# Reshaping an antibody Fv against a BON domain-containing protein

The target was a bacterial BON domain-containing protein.

Target sequence: MQDRGERPEPGSASPGPLFEIRVRGHLGEKWSDWLGDLQVELLDSGEMVLTGRLADQAALMGLLNRLSRLNLTLLSVRQVSP

Starting Fv, numbered sequentially along each chain: VH: QVQLQQSGADLVRPGASVKLSCTASGFSITYQFIHWVKQRPEQGLEWIGRIFPFDGSTKYAPKFQDKATLTADTSSNTAYLQLSSLTSEDTAVYYCGRVLYQASWGQGTTLTVSS VL: DIVMTQSQKLMSTSVGDRVSITCKASQILTGLVAWYQQKPGQSPKPLIYLVTRRYTGVPDRFTGSGSGTDFTLTINNVQSDDLADYFCLQSDQTPFTFGAGTKLELK

In silico complex, binder last:
């Protein structure tokens, strides 16, 4: 119950943090509906890296839970700073 | 040897459609976005969109929503850009590529739209 | 759409100099900023990703920096091989957008 009060206008608020999430495994279902603006790459090492902005902790945990349900092995979660 | 080999230069008439190809070697396109970019001297580089070949999902820049169609064939390791209703504004060099950790770009395809 | 502005279209330099090419975003970015080099008749060559990280094979005289809206590519000890166009790219949100480019040439 934290959404009481005025929200900043879109585009004027700081974006959520940038995350780099590394997993191992193979995709077994369609990803199109939940990727949003995330970038996905399969590296030569066999690791898959998901990179992008996530609005808050709940969005991060939601993504991690989805990856777990796909039987992808979570290798690391890292907040990336310039 | 990572390479994205693009189809050769093309000369087409206004109103036609064209399908440009981008074949990868040294990696599989299946589990990563393939991006397409348009380059004109006066307008610089413009991102057209991306495709995730595993499930065929696409995202387009609004400017290209009604101009471009991205497809991919994972069995031939090839991504495609189809441009419809061609005009002189579509005359450009078109690149396919990957961005971020393993960025690599094809050599480009020159498209000329001329009456 | 996020606009990436490279205010200097042309920069003249001498071999051995230090040059800084700037790119300003129209809104705060999270750090998905890349730099590309392009020579006439060639495709863009990746130099830097995630603001500061060099791609394999890129000399360490190329460095990236910045945060928020302000990003910089610095070339130390400029070589004649570095004379090219340089573009920034944001991939923080779609549509991805490029700067208009900065051409580096000899005095």
């Amino acid at each position: 119950m934290q959404d009481r009060g005025e929200r900043p206008e879109p585009g004027s608020a700081s974006p959520g943090p940038l995350f780099e999430i590394r997993v191992r495994g193979h995709l077994g279902e369609k990803w199109s509906d939940w990727l949003g603006d995330l970038q996905v790459e399969l590296l030569d090492s066999g690791e898959m890296v998901l990179t992008g902005r996530l609005a808050d902790q709940a969005a991060l945990m939601g993504l991690l839970n989805r990856l777990s349900r796909l039987n992808l092995t979570l290798l690391s979660v890292r907040q990336v700073s310039p | 040897q990572v390479q994205l080999q693009q189809s050769g230069a093309d000369l087409v008439r206004p109103g036609a459609s064209v399908k440009l190809s981008c074949t990868a070697s040294g990696f599989s396109i299946t589990y990563q976005f393939i991006h397409w970019v348009k380059q004109r001297p006066e307008q610089g580089l413009e991102w057209i969109g991306r495709i995730f070949p595993f499930d065929g999902s696409t995202k387009y820049a609004p400017k290209f929503q009604d101009k471009a169609t991205l497809t991919a064939d994972t069995s031939s390791n090839t991504a495609y850009l189809q441009l419809s209703s061609l005009t002189s504004e579509d005359t450009a060099v078109y690149y396919c590529g990957r961005v971020l950790y393993q960025a690599s770009w094809g050599q480009g395809t020159t498209l000329t739209v001329s009456s | 759409d996020i606009v990436m502005t490279q205010s200097q279209k042309l920069m003249s330099t001498s071999v051995g100099d230090r040059v800084s090419i700037t790119c300003k975003a129209s809104q705060i970015l999270t750090g998905l900023v890349a730099w590309y080099q392009q020579k006439p008749g060639q495709s863009p060559k990746p130099l830097i990703y995630l603001v500061t990280r060099r791609y394999t094979g890129v000399p360490d005289r190329f460095t990236g920096s910045g945060s928020g809206t302000d990003f910089t590519l610095t070339i130390n000890n400029v070589q004649s091989d570095d004379l090219a166009d340089y573009f920034c790219l944001q991939s923080d949100q779609t549509p991805f957008t490029f700067g208009a480019g900065t051409k580096l040439e000899l005095k």

All structures and outcomes described here were computed from predictions of the binding interface, and none was measured.

## Round 1: heavy F52M + light L50W

Heavy Phe52, in CDR-H2, rested against target Leu27, Trp31 and Val40, while light Leu50, in CDR-L2, only grazed target Leu18 and Val80. With methionine and tryptophan in their places, computed binding fell steeply, and the starting design remained the running best. The complex could not be modelled reliably, so there were no new contacts to explain the loss.

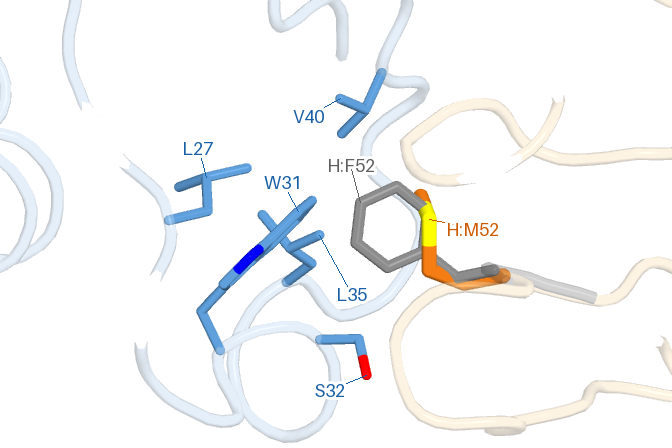
Heavy F52M near target Leu27, Trp31 and Val40, with the old side chain gray, the new one orange and target residues blue. Dashes in these pictures mark polar contacts in a single prediction; the discussion ignores those that don't recur across predictions.

## Round 2: light T30A + G31S

In CDR-L1, light Thr30 lay against target Pro15 and Arg53, and light Gly31 brushed target Leu18 and Pro82. The changed design outperformed the start in silico and became the running best.

Light Ala30 now met target Leu18, while light Ser31 made only glancing contact. Farther away, heavy Gln102 gained hydrogen bonds to target Glu41, although some other contacts disappeared. A small methyl group may have suited the nonpolar leucine, but neither change was tested alone.

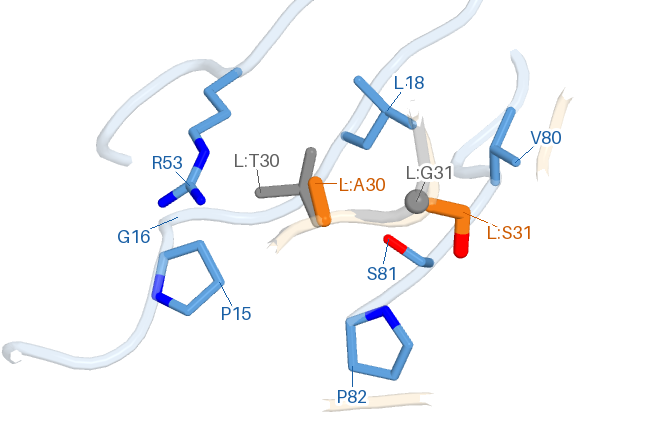
Light T30A + G31S with target Pro15, Leu18, Arg53 and Pro82.

## Round 3: heavy Y31R + L100D

Heavy Tyr31, in CDR-H1, touched target Leu27 and Leu42, and heavy Leu100, in CDR-H3, covered target Gln39 and Thr51. The calculation strongly disfavored the charged replacements, and both were dropped.

Heavy Arg31 hydrogen-bonded to target His26 but left target Leu27, and heavy Asp100 sat close to target Glu41. Lost nonpolar contact and repulsion between the carboxylates probably outweighed a new salt bridge from heavy Arg98 to target Asp44.

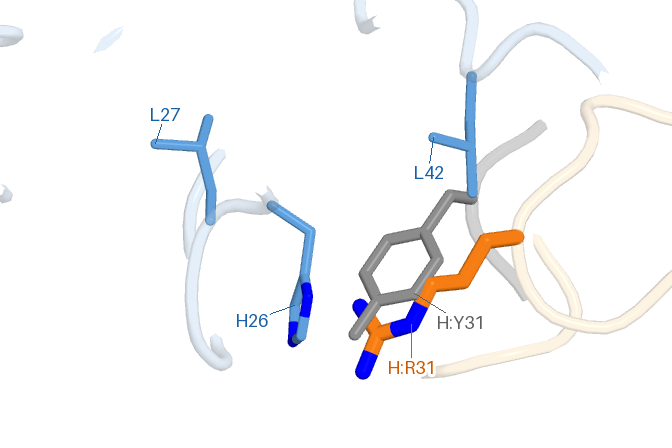
Heavy Y31R with target His26, Leu27 and Leu42.

## Round 4: heavy V99I + light T94R

Heavy Val99, in CDR-H3, scarcely reached target Gln39, and light Thr94, in CDR-L3, had no consistent partner in the running best. Computed binding went up, and both changes were carried forward.

Light Arg94 formed a salt bridge with target Asp37, whereas heavy Ile99 made no lasting contact. The long, positive side chain reaching an acidic residue was the likelier source of the gain, though an indirect effect of the isoleucine could not be excluded.

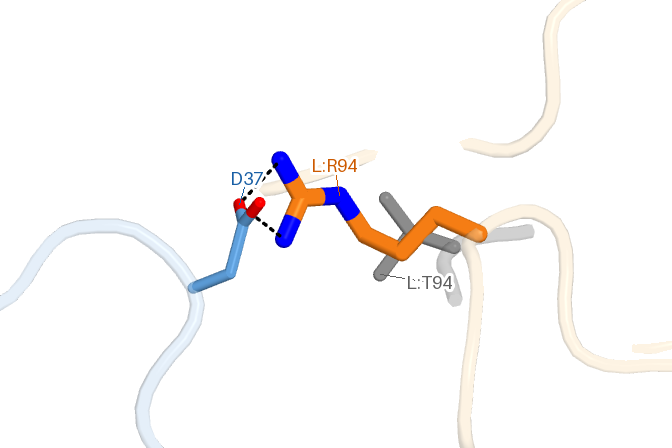
Light T94R with target Asp37.

## Round 5: heavy F33N + S57V

The ring of heavy Phe33, in CDR-H1, lay across target Leu35, Gln39 and Val40. Heavy Ser57, in CDR-H2, hydrogen-bonded to target Ser32. This variant underperformed the running best in silico and was set aside.

Heavy Asn33 hydrogen-bonded to the backbone of target Val40, and heavy Val57 touched target Asp33. The new polar bonds may have been poor compensation for the surface that the ring had buried.

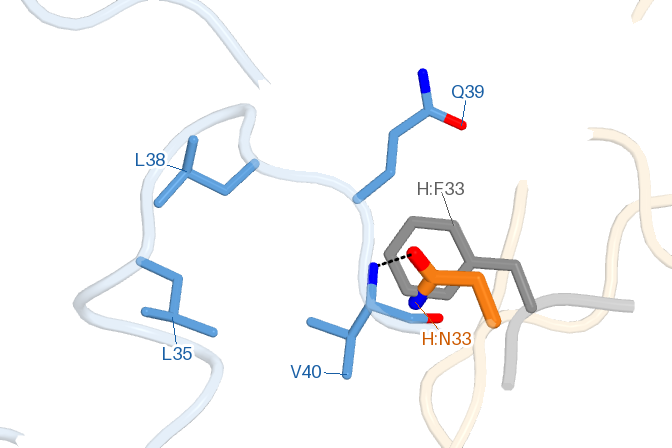
Heavy F33N with target Leu35, Gln39 and Val40.

## Round 6: light L32W + L50Y

Light Leu32, in CDR-L1, leaned on target Leu18, and light Leu50 skimmed target Leu18, Glu20 and Val80. Making both aromatic sent computed binding far down, and the leucines were kept. No dependable arrangement of the complex emerged. As in round 1, a large ring had been placed at light position 50, so crowding was conceivable, but both rounds included another change.

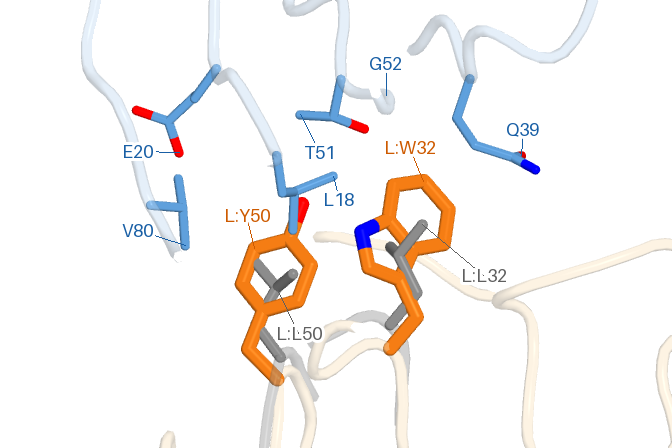
Light L32W + L50Y with target Leu18, Glu20 and Val80.

## Round 7: heavy F54L + Y101N

Heavy Phe54, in CDR-H2, contacted target Leu27, Gly28 and Trp31. Heavy Tyr101, in CDR-H3, spread over target strand residues Glu20, Glu41, Leu43 and Val49, with side-chain hydrogen bonds to target Glu20 and Thr51. The pair was disfavored by the calculation and discarded.

Heavy Leu54 kept most of the old contacts, but heavy Asn101 engaged only target Glu41. Asparagine was probably too short to span the strands as tyrosine had.

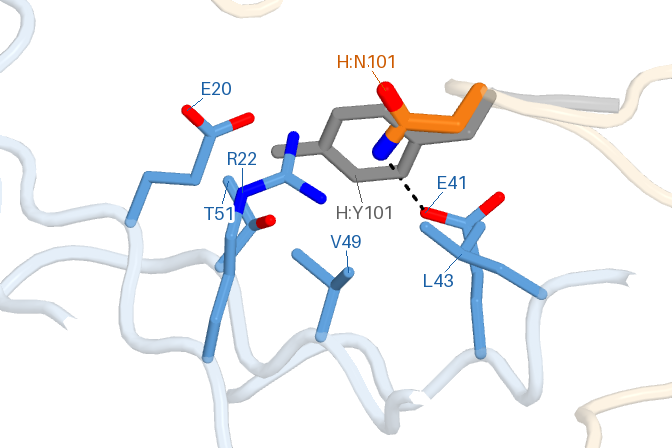
Heavy Y101N with target Glu20, Glu41, Leu43, Val49 and Thr51.

## Round 8: heavy F52L + light A30N

In the running best, heavy Phe52 sat against target Val40, and light Ala30 against target Leu18. The variant underperformed by a wide margin in silico, so neither change was retained.

Both new residues kept those partners, and heavy Leu52 also reached target Trp31. Elsewhere, hydrogen bonds from heavy Asp55 to the target Ser32 backbone and from heavy Tyr101 to target Thr51 were lost. The fit may have shifted, but the local contacts did not explain so large a drop.

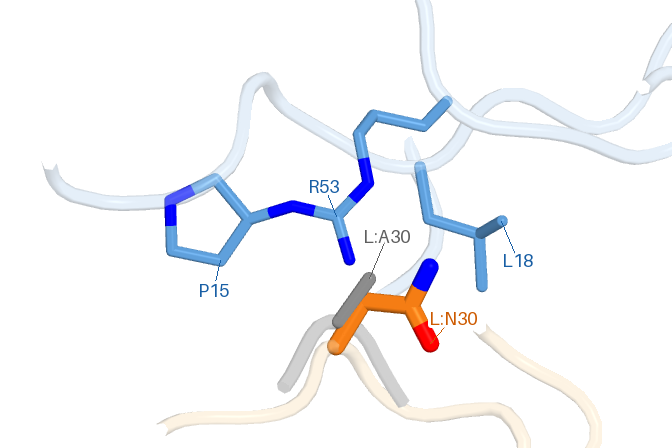
Light A30N with target Pro15, Leu18 and Arg53.

## Round 9: heavy Y101I + light S91Q

Heavy Tyr101 combined broad strand contact with hydrogen bonds to target Glu20 and Thr51, while the backbone of light Ser91, in CDR-L3, bonded to target Gln39. Computed binding went down, leaving the running best in place.

Heavy Ile101 still covered target Glu41, Leu43 and Val49 but lacked the hydroxyl and its bonds, and light Gln91 hardly met target Gln39. Together with round 7, this suggested that heavy position 101 benefited from both a ring and a polar tip.

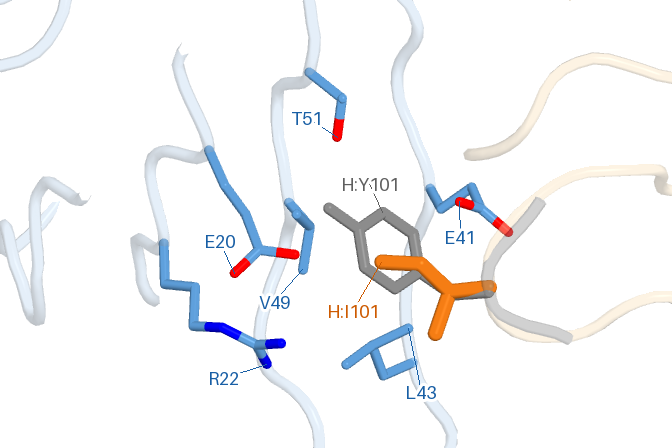
Heavy Y101I with target Glu20, Glu41, Leu43, Val49 and Thr51.

## Round 10: heavy F54I + D55E

These CDR-H2 neighbours faced a target loop, with heavy Phe54 on target Leu27, Gly28 and Trp31 and heavy Asp55 hydrogen-bonded to target Ser32. Computed binding was essentially unchanged, and the pair was not adopted.

Heavy Ile54 moved to target Glu29, while heavy Glu55 lay along target Trp31 and Ser32 and bonded to their backbone. The loop apparently accepted one set of contacts in exchange for another.

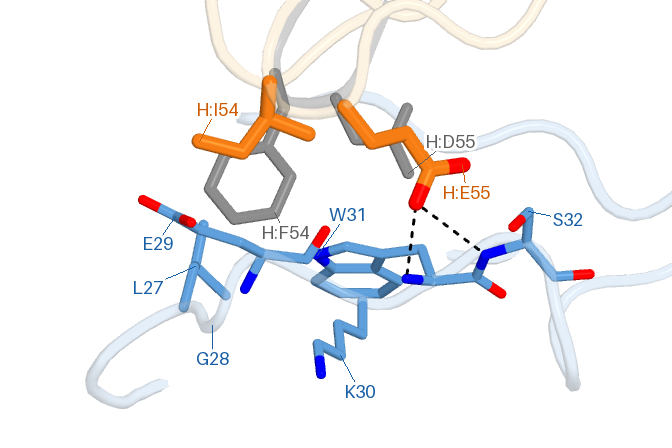
Heavy F54I + D55E with target residues Leu27 through Ser32.

## Round 11: heavy Q102T + light S31Y

Heavy Gln102, in CDR-H3, touched target Leu43 and hydrogen-bonded to target Glu41 and to the backbone of target Leu42 and Asp44. Light Ser31 only brushed target Leu18 and Ser81. The calculation disfavored the changes, and the running best stood.

Heavy Thr102 held on to target Glu41 alone, while light Tyr31 settled against target Val80, Ser81 and Pro82. Threonine probably lacked the reach to follow the target backbone, and the added aromatic contact did not appear to compensate.

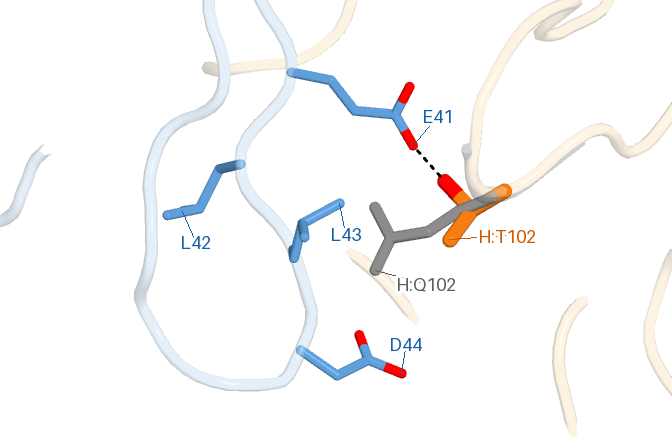
Heavy Q102T with target Glu41, Leu42, Leu43 and Asp44.

## Round 12: heavy F33W + light R53F

Heavy Phe33 covered target Leu35, Gln39 and Val40. Light Arg53, in CDR-L2, formed a salt bridge with target Glu20, though it also lay near the positive charges of target Arg22 and Arg78. The resulting design underperformed in silico and went no further.

Heavy Trp33 gained backbone hydrogen bonds with target Leu38 and Val40 but left target Leu35, and light Phe53 found no stable partner. Losing the salt bridge may have cost more than relieving the repulsion saved. The target Leu35 contact, also lost by heavy Asn33 in round 5, may have mattered too.

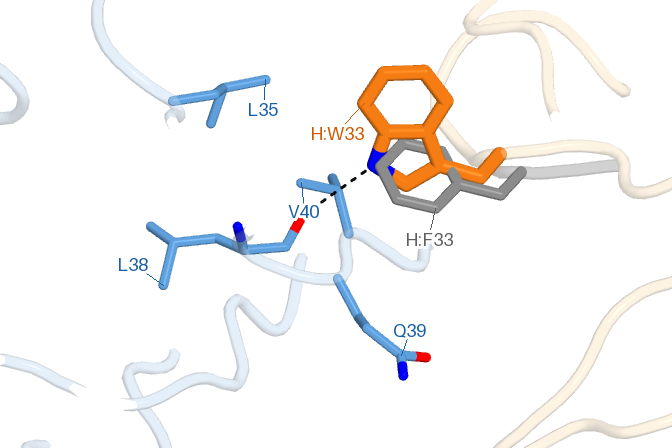
Heavy F33W with target Leu35, Leu38, Gln39 and Val40.

## Round 13: heavy F54R + S57D

Charged residues replaced heavy Phe54, which touched target Leu27, Gly28 and Trp31, and heavy Ser57, which bonded to target Ser32. The calculation showed no clear preference, so the running best was kept.

Heavy Arg54 rested against target Glu29 without forming a salt bridge, and heavy Asp57 against target Ser32. Heavy Tyr31 gained a hydrogen bond to the target Leu27 backbone. This stretch of CDR-H2 again seemed tolerant of varied chemistry.

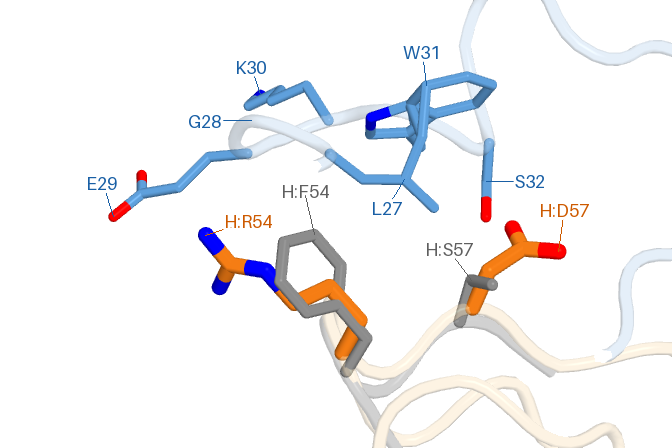
Heavy F54R + S57D with target residues Leu27 through Ser32.

## Round 14: light A30M + S31Y

Two small CDR-L1 residues were enlarged: light Ala30, which contacted target Leu18, and light Ser31, which grazed target Leu18 and Ser81. Computed binding declined, and the small residues stayed.

Light Met30 left target Leu18 for target Pro17 and Arg53, and light Tyr31 again met target Val80, Ser81 and Pro82. Meanwhile, heavy Tyr101 lost its hydrogen bond to target Thr51, and heavy Gln102 its side-chain bond to target Glu41. Extra bulk in CDR-L1 may have disturbed the seating of CDR-H3.

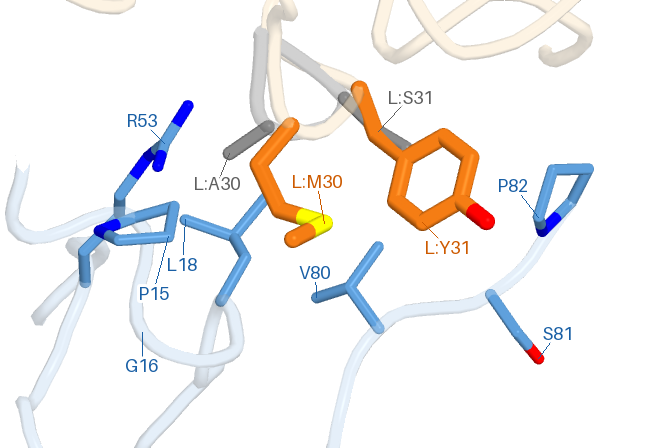
Light A30M + S31Y with target Leu18, Arg53, Val80, Ser81 and Pro82.

## Round 15: heavy F54V + S57V

Valines replaced heavy Phe54, beside target Leu27, Gly28 and Trp31, and heavy Ser57, the hydrogen-bond partner of target Ser32. This pair was favored by the calculation and entered the running best.

Heavy Val54 contacted target Glu29, and heavy Val57 target Ser32. Heavy Tyr31 now touched target Trp31 and hydrogen-bonded to the backbone of target Leu27 and Gly28, the residues the phenylalanine had covered. Removing that ring may have made room for the tyrosine. Removal had not guaranteed a gain in rounds 7, 10 or 13, however, nor had heavy S57V in round 5, so the credit belonged to the pair.

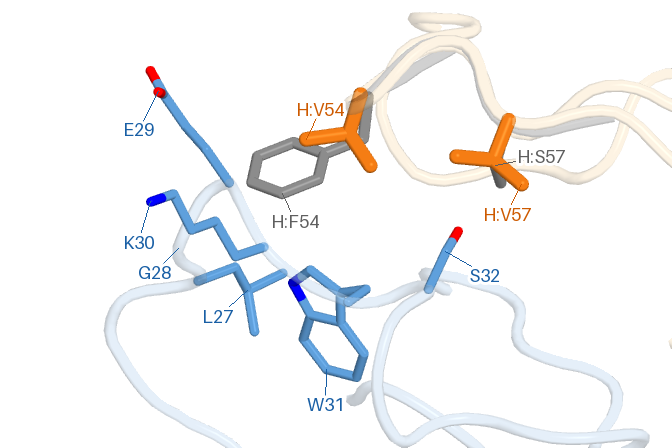
Heavy F54V + S57V with target residues Leu27 through Ser32.

## The final design and what the target prefers

The best design overall came from round 15 and carried heavy F54V + S57V + V99I and light T30A + G31S + T94R. It far outperformed the start in silico, and its interface was predicted with confidence.

Final sequence: VH: QVQLQQSGADLVRPGASVKLSCTASGFSITYQFIHWVKQRPEQGLEWIGRIFPVDGVTKYAPKFQDKATLTADTSSNTAYLQLSSLTSEDTAVYYCGRILYQASWGQGTTLTVSS VL: DIVMTQSQKLMSTSVGDRVSITCKASQILASLVAWYQQKPGQSPKPLIYLVTRRYTGVPDRFTGSGSGTDFTLTINNVQSDDLADYFCLQSDQRPFTFGAGTKLELK

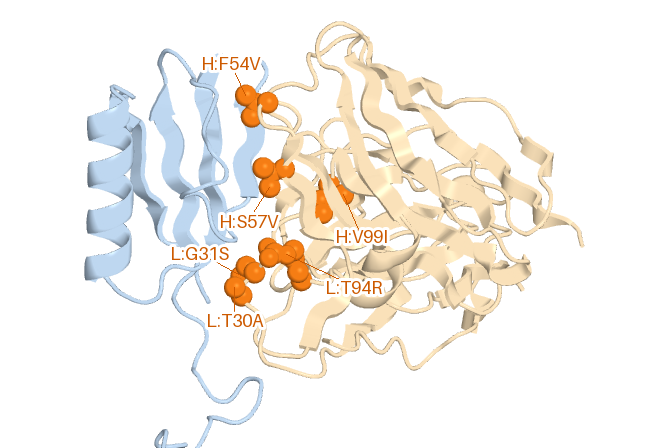
The whole final complex, with the target pale blue, the binder pale orange and side chains that differ from the start as orange spheres.

Because changes came in pairs, preferences at single positions remain inferences. The predictions favor an interface carried by CDR-H3 on the target strands around Gln39 to Leu43: nonpolar heavy Leu100, the ring and hydroxyl of heavy Tyr101, and the long amide of heavy Gln102. Beside these, they favor aromatic heavy Tyr31, Phe33 and Phe52 over the hydrophobic patch formed by target Leu27, Trp31, Leu35 and Val40.

Around that core, the predictions favor positive light Arg53 and Arg94 opposite target Glu20 and Asp37, and small residues at light positions 30 and 31. Heavy positions 54 and 57 appear more forgiving, with paired valines faring best. The calculations argue against an acid at heavy position 100 near target Glu41, shorter side chains at heavy positions 101 and 102, and added bulk at light positions 30 to 32 or 50.